Client: The target is a bacterial flavin reductase like domain-containing protein: MAVKKEISEALHRITHGVYVISTKHNNKINAMTAAWVARASFVPPLVTVAVGKTRYSHDLIKAGGVFAVNILGAEEIKTGKHFGLTTGRNVDKFRDVIYDTKITGSPILKDVIAWLDCKVISHHDTGDHTLFIGEVLDGGMLKDEEPIVYKKEVFFK

The starting minibinder is: QDEYYKYIKSVIRDEFSKKGASEKDIEAFLKAFAESDDEDPVDAFAEVAKKYAKKLGLSDDELFWILLAII

Folding the sequences together gives this model.
């Protein structure tokens, strides 16, 4: 059933940041560019991420139970382009990427402004996505820059 | 699932139209998108976009912002 135009326009008013969600399961790591990240609790510190069920990272996060949120500012758009536009389950997206790991083994990217290393505590089916709720185990600031605020292009038109 | 894929196609069409792509080029893109072997529509978009970006007259930045509309 098609969404009413007025509802669709209202949904586009929900603003987001731009993130790279990384994960690890066994010897496999992956990352994907994402926008649907939000806080869910102060104590314990919880974040949510909605991940499309068709994404390779979806299955890795669900099986591995971990992810990291790599937060982008305007000067890190290249990182977002790389992980968003590089395709293929057999492509090593990390070949030329500097990253670290902390608690979960999820890659912490160098070219981001901040990071959160998370353990999945629950997940919920929302239809075309799974909503993962993660407890923040560790986090840090890397650059003193403002995060990107993503708004649907309706604002610029 | 078919509804999800149809929704993704409609978003792609709308975003390319807003960027001034011709209807002919949009239809060529969407045909290639539908014929992609990739089961993930986001990966299919990125793969086809590499081939069609110049024809559509779109920069990597513009493709990135369209990507954000479908992830």
């Amino acid at each position: 059933m098609a969404v009413k135009k007025e509802i669709s326009e209202a949904l586009h008013r929900i603003t987001h940041g731009v993130y790279v969600i990384s994960t690890k399961h066994n010897n496999k790591i992956n990352a994907m560019t994402a926008a649907w990240v939000a806080r869910a609790s102060f104590v314990p510190p919880l974040v949510t991420v909605a991940v499309g069920k068709t994404r390779y990272s979806h299955d890795l996060i669900k099986a591995g139970g971990v992810f990291a949120v790599n937060i982008l500012g305007a000067e890190e758009i290249k990182t977002g382009k790389h992980f968003g536009l590089t395709t293929g389950r057999n492509v090593d997206k990390f070949r030329d990427v500097i990253y670290d790991t902390k608690i979960t083994g999820s890659p912490i990217l160098k070219d981001v402004i901040a990071w959160l290393d998370c353990k999945v505590i629950s997940h919920h089916d929302t239809g075309d996505h799974t909503l993962f709720i993660g407890e923040v185990l560790d986090g840090g600031m890397l650059k003193d820059e403002e995060p990107i605020v993503y708004k649907k292009e309706v604002f610029f038109k | 699932q078919d509804e999800y894929y149809k929704y993704i196609k409609s978003v792609i069409r709308d975003e390319f139209s807003k960027k001034g792509a011709s209807e002919k080029d949009i239809e060529a893109f969407l045909k290639a998108f539908a014929e992609s072997d990739d089961e993930d529509p986001v990966d299919a978009f990125a793969e086809v976009a590499k081939k069609y970006a110049k024809k559509l007259g779109l920069s990597d930045d513009e493709l990135f912002w369209i990507l954000l509309a479908i992830i």

Consultant: All structures and binding effects here are computed predictions, not experimental findings.

Client: Round one puts serine in place of the binder's Pro41, which touches target Thr54, and phenylalanine in place of Leu68, which touches target Val18 and Tyr150. Does that compromise binding?

Consultant: Yes, severely, in the prediction. Ser41 only grazes Thr54. Phe68 reaches more target residues, but binder Ile71 loses its backbone hydrogen bond to target His129, so the ring may crowd the site. The start remains the current lead.

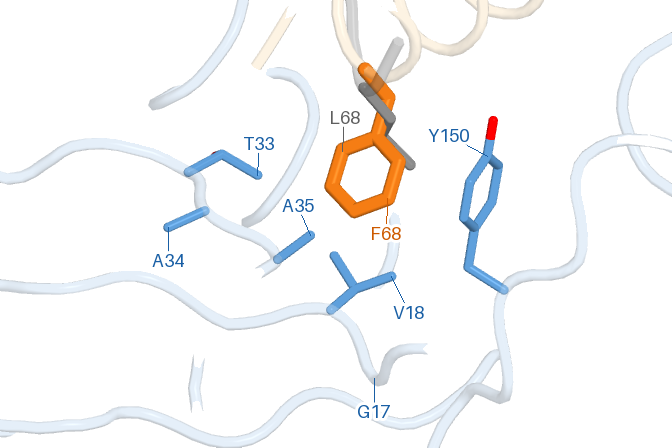
Phenylalanine in place of Leu68 near target Val18 and Tyr150, with the old side chain gray, the new orange and target residues blue. The close-ups each come from a single predicted structure, whose polar contacts are dashed; some don't hold up in repeat predictions, and the text doesn't count them.

Client: Is binding worse or better with phenylalanine in place of Val42, which rests on target Arg55, and serine in place of Glu47, which hydrogen-bonds to target Thr87?

Consultant: Predicted to be worse. Phe42 still meets Arg55, but binder Asp43 loses its salt bridge there, and serine seems too short to hold Thr87.

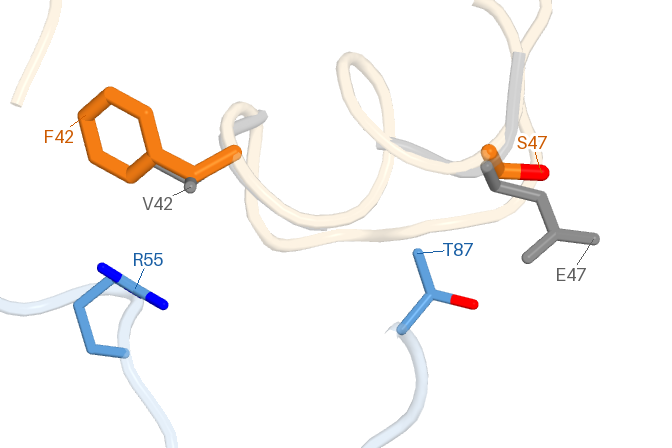
Phenylalanine in place of Val42 and serine in place of Glu47, with target Arg55 and Thr87.

Client: Trp65 touches target Ile77, while Ile71 meets target Thr33, Ala34 and His129. With tyrosine in place of Trp65 and glutamine in place of Ile71, would the binder lose grip?

Consultant: No, its modelled grip tightens. Tyr65 lies against target Tyr150, Lys151, Lys152, Phe155 and Phe156, with a backbone hydrogen bond to Tyr150. Gln71 hydrogen-bonds to target Arg55 and the Thr33 backbone. Either mutation could explain the gain, and this pair becomes the current lead.

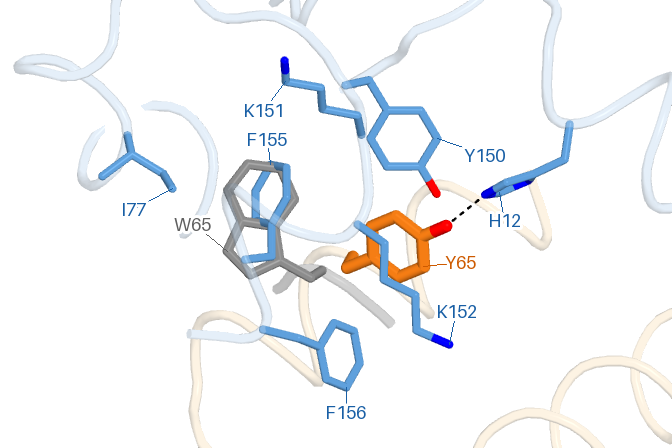
Tyrosine in place of Trp65, with target Ile77, Tyr150, Phe155 and Phe156.

Client: Does the binder become less sticky with lysine in place of Glu47, the partner of target Thr87, and glycine in place of Leu67, which touches target Gly84?

Consultant: Yes, less sticky by prediction. Lys47 scarcely reaches Thr87, and Gly67 makes no lasting contact. Glycine may also destabilize the binder's helix.

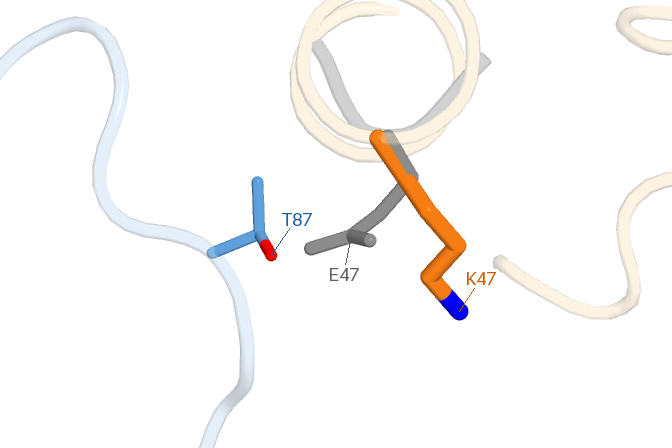
Lysine in place of Glu47, beside target Thr87.

Client: If we put proline in place of Tyr7, which has no stable contact, and arginine in place of Tyr65, which lies against target Tyr150 and its neighbors, do we lose affinity?

Consultant: Yes, predicted affinity falls sharply. Arg65 keeps only target Phe155, suggesting that this patch suits an aromatic ring. Pro7 still holds nothing and may distort the first helix.

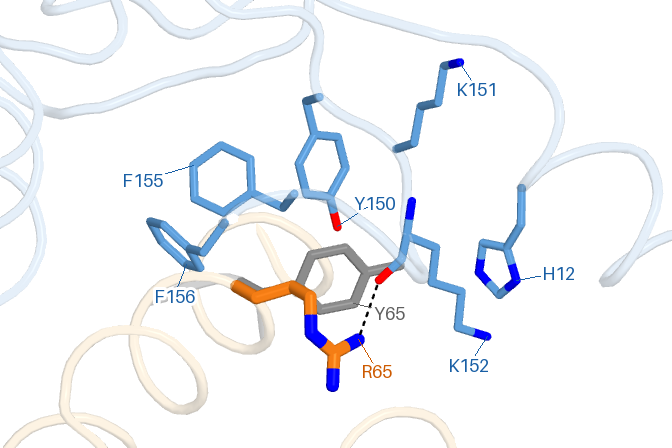
Arginine in place of Tyr65, with target Tyr150, Lys152, Phe155 and Phe156.

Client: Asp43 forms a salt bridge with target Arg55, and both it and Glu47 touch target Thr87. Do valine in place of Asp43 and aspartate in place of Glu47 leave binding unchanged?

Consultant: Yes, about unchanged in the model. The bridge goes, but Asp47 keeps the Thr87 hydrogen bond and binder Lys50 adds another, perhaps compensating. Neither mutation is kept.

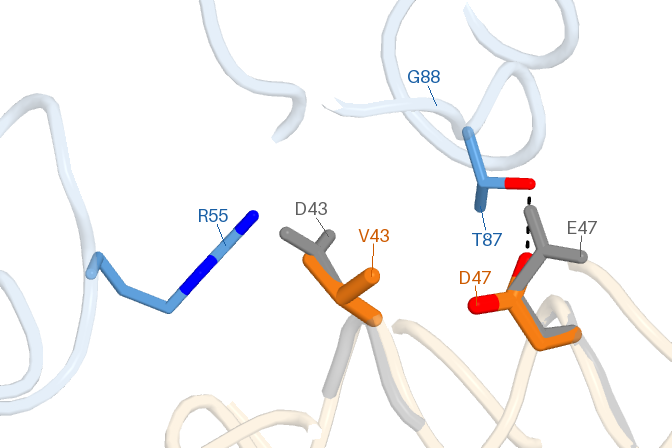
Valine in place of Asp43 and aspartate in place of Glu47, with target Arg55 and Thr87.

Client: Ala46 grazes target Leu85 and Thr87, and Ile66 has no lasting contact. Do lysine in place of Ala46 and aspartate in place of Ile66 compromise binding?

Consultant: Yes, predicted binding suffers. Lys46 hydrogen-bonds to the target backbone at Gly84 and Thr86, but brings positive charge near target Arg55 and Lys93. Repulsion may outweigh those bonds, or Asp66, still out of contact, may unsettle the fold.

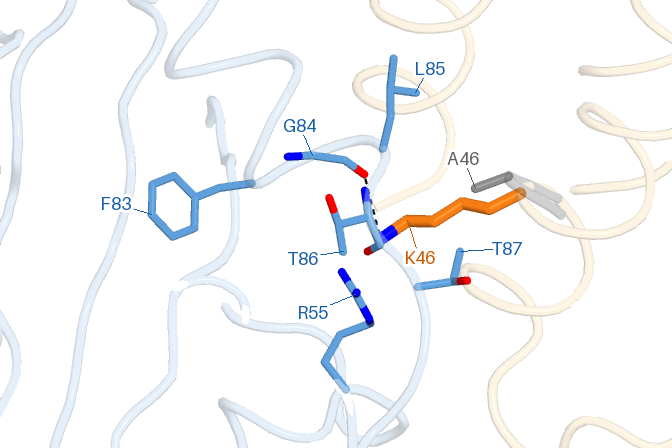
Lysine in place of Ala46, with target Arg55, Gly84, Leu85 and Thr87.

Client: Phe64 and Leu68 both touch target Val18 and Thr33, among others. Is binding worse or better with leucine in place of Phe64 and glutamate in place of Leu68?

Consultant: Far worse by prediction, with no reliable bound arrangement. Burying a charge on a largely nonpolar surface is a plausible cause, though this round cannot separate the mutations.

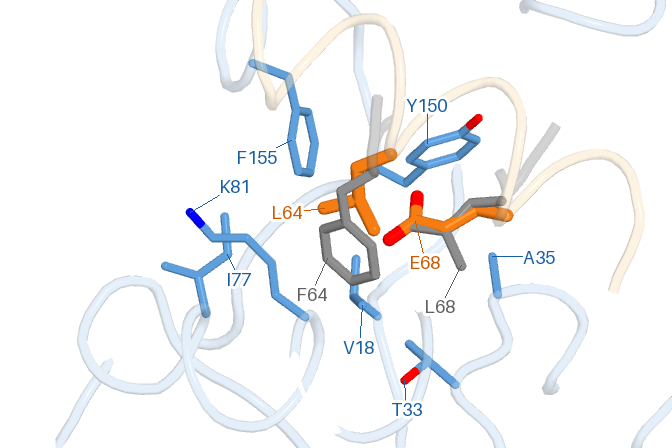
Leucine in place of Phe64 and glutamate in place of Leu68, laid onto the earlier design's pose near target Val18, Thr33 and Tyr150.

Client: Asp40 hydrogen-bonds to target Thr54 and forms a salt bridge with Arg55; Leu68 sits between target Val18, Ala34 and Tyr150. Would alanine in place of Asp40 and phenylalanine in place of Leu68 loosen the grip?

Consultant: Yes, the computed grip loosens greatly. Ala40 stays close but makes neither polar bond. Phe68 adds target Ala35, yet both designs carrying it fare badly, hinting that it is too bulky.

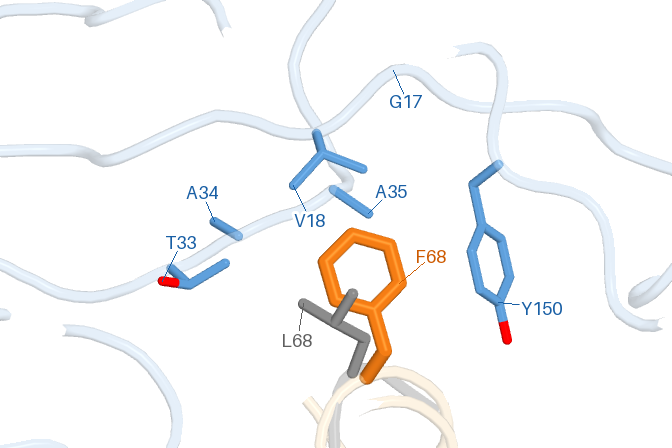
Phenylalanine in place of Leu68, with target Val18, Ala34, Ala35 and Tyr150.

Client: Does the binder become less sticky with isoleucine in place of Tyr7, which lacks steady contacts, and tyrosine in place of Asp61, which pairs with target Lys81 and touches Phe155?

Consultant: Yes, it is predicted to. Ile7 adds no lasting contact, and Tyr61 touches only target Ile77. Losing the salt bridge probably matters.

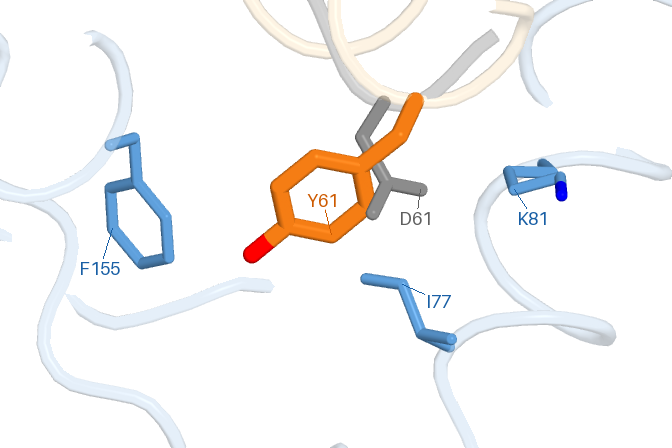
Tyrosine in place of Asp61, with target Ile77, Lys81 and Phe155.

Client: Glu62 touches target Phe156, and Phe64 nestles among target Thr33, Ile77, Gly80 and Lys81. With tyrosine in place of Glu62 and tryptophan in place of Phe64, do we lose affinity?

Consultant: Yes, expected affinity falls. Tyr62 keeps Phe156, while Trp64 adds target Leu72, Leu85 and a hydrogen bond to Thr33. Those contacts don't explain the drop, though binder Leu68 leaving target Val18 suggests crowding.

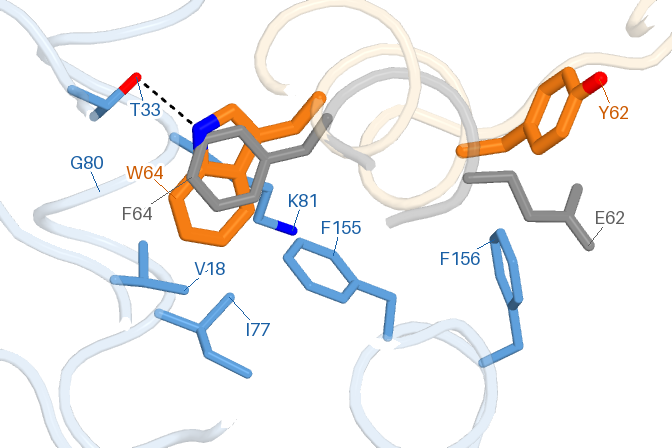
Tryptophan in place of Phe64 and tyrosine in place of Glu62, with target Val18, Thr33, Ile77 and Phe156.

Client: Glu3 hydrogen-bonds to the backbone of target Met1, and Asp40 holds target Thr54 and Arg55. Do leucine in place of Glu3 and leucine in place of Asp40 leave binding unchanged?

Consultant: No, predicted binding drops steeply, and no dependable complex emerges. Leucine cannot reproduce either acid's polar bonds, which may be why.

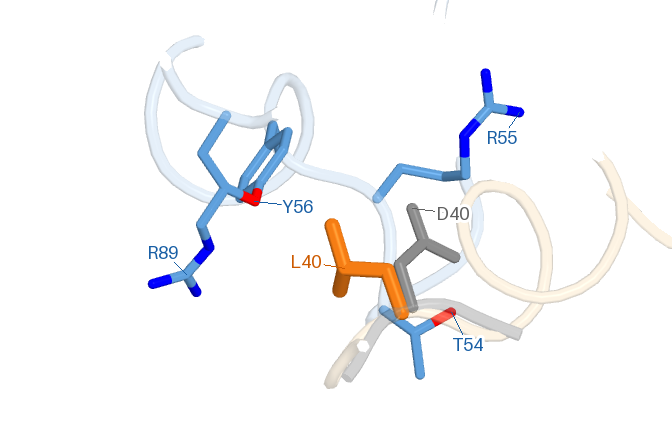
Leucine in place of Asp40, with target Thr54 and Arg55.

Client: Do alanine in place of Asp61, the partner of target Lys81, and aspartate in place of Glu62, which touches target Phe156, compromise binding?

Consultant: Yes, in the model. Both shorter side chains hardly reach those partners, and binder Tyr65 loses target Lys151 and Phe156. Again the missing salt bridge is a suspect.

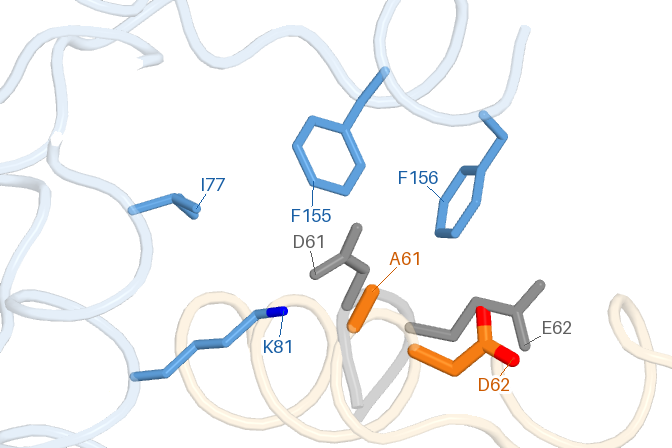
Alanine in place of Asp61 and aspartate in place of Glu62, with target Lys81 and Phe156.

Client: Is binding worse or better with glutamine in place of Glu62, beside target Phe156, and tyrosine in place of Phe64, which spans target Val18, Ile77 and Phe155?

Consultant: Much worse, as predicted here. Gln62 loses its contact, Tyr64 loses Val18 and Phe155, and binder Leu68 slips off target Thr33 and Ala34. The added hydroxyl may fit poorly in this space.

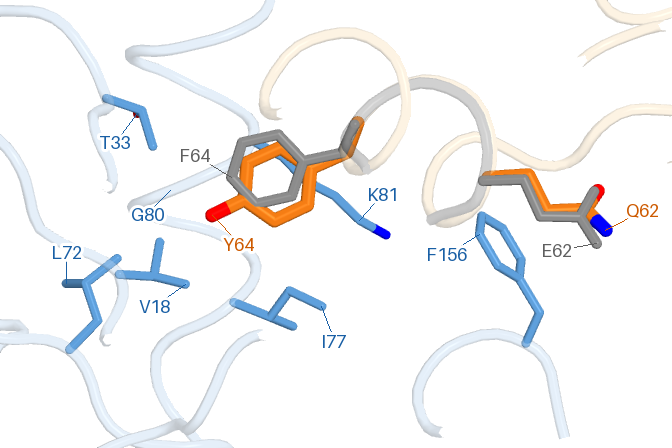
Tyrosine in place of Phe64 and glutamine in place of Glu62, with target Val18, Thr33, Ile77 and Phe156.

Client: Would the binder lose grip with glutamine in place of Asp40, bonded to target Thr54 and Arg55, and tryptophan in place of Ser59, which has no stable contact?

Consultant: Yes, its predicted grip weakens drastically, leaving no trustworthy placement. Every Asp40 replacement so far removes the charge and fares badly, though always alongside another mutation.

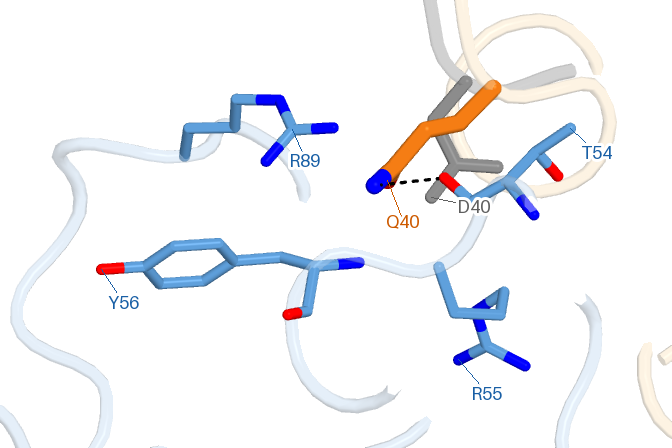
Glutamine in place of Asp40, with target Thr54 and Arg55.

Client: Glu15 forms a salt bridge with target Lys152, and Gln71 hydrogen-bonds to target Thr33 and Arg55. Do glutamine in place of Glu15 and phenylalanine in place of Gln71 make the binder less sticky?

Consultant: Yes, far less sticky in the model. Gln15 only brushes Lys152 and Phe156, and Phe71 only brushes target His129. Losing polar bonds at both sites is the likely reason.

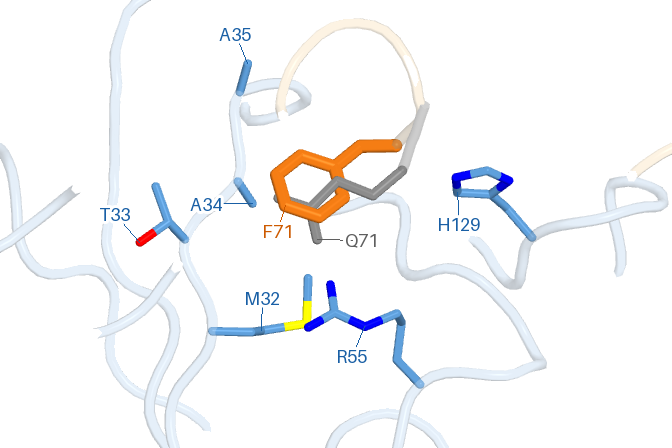
Phenylalanine in place of Gln71, with target Thr33, Arg55 and His129.

Client: Lys19 has no lasting contact, and Phe64 touches target Val18, Thr33, Ile77, Gly80, Lys81 and Phe155. With methionine in place of Lys19 and leucine in place of Phe64, do we lose affinity?

Consultant: No, we gain predicted affinity, and this becomes the current lead. Met19 settles against target Phe156, a good nonpolar match, while Leu64 keeps all those neighbors except Val18. Either could be responsible, but leucine's tolerance here points to Glu68 as the trouble in round eight.

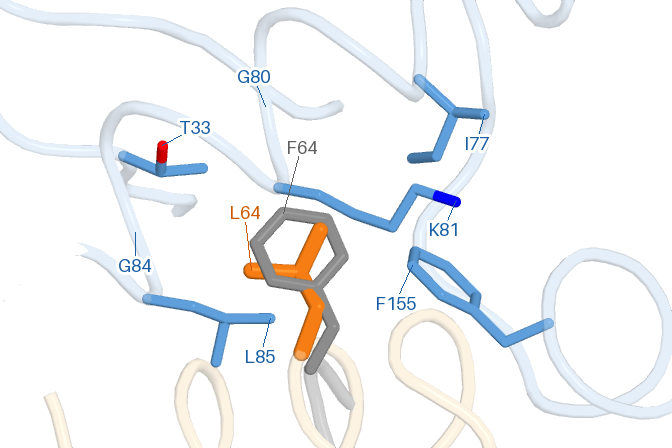
Leucine in place of Phe64, with target Thr33, Ile77, Lys81 and Phe155.

Client: Which design is best overall?

Consultant: That one, carrying Met19, Leu64, Tyr65 and Gln71. It is predicted to bind far better than the start, with a confidently modelled interface: QDEYYKYIKSVIRDEFSKMGASEKDIEAFLKAFAESDDEDPVDAFAEVAKKYAKKLGLSDDELLYILLAIQ

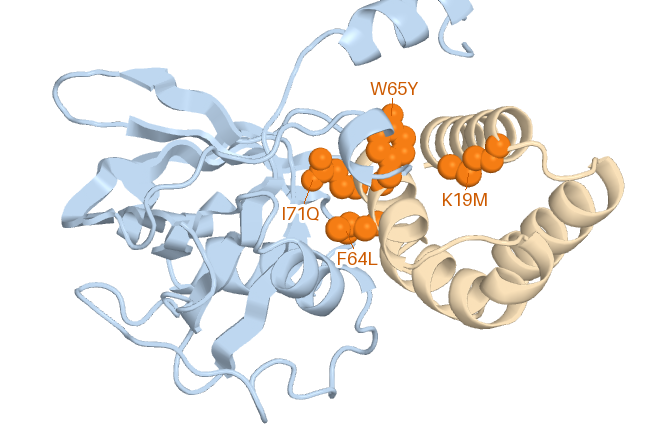
The final complex, with the target pale blue, the binder pale orange and side chains that differ from the start as orange spheres.

Client: What does this target want from a binder?

Consultant: The predictions favor a nonpolar center with polar anchors, although paired mutations leave individual credit uncertain. They favor binder Leu64 against target Thr33 and Ile77, Leu68 against target Val18 and Tyr150, and Met19 against target Phe156. Tyr65 suits the patch around target Tyr150 and Phe155, and finally also hydrogen-bonds to target His12. Polar Gln71 ends up bonded to the target backbone at Ala35.

Around these, they favor acids at binder positions 40, 61 and 15, facing target Arg55, Lys81 and Lys152 respectively, and either acid at 47 for target Thr87. They disfavor uncharged replacements at 40, tyrosine or tryptophan at 64, phenylalanine or glutamate at 68, phenylalanine at 71, and added positive charge at 46, 47 or 65. Extra contacts alone do not ensure better predicted binding.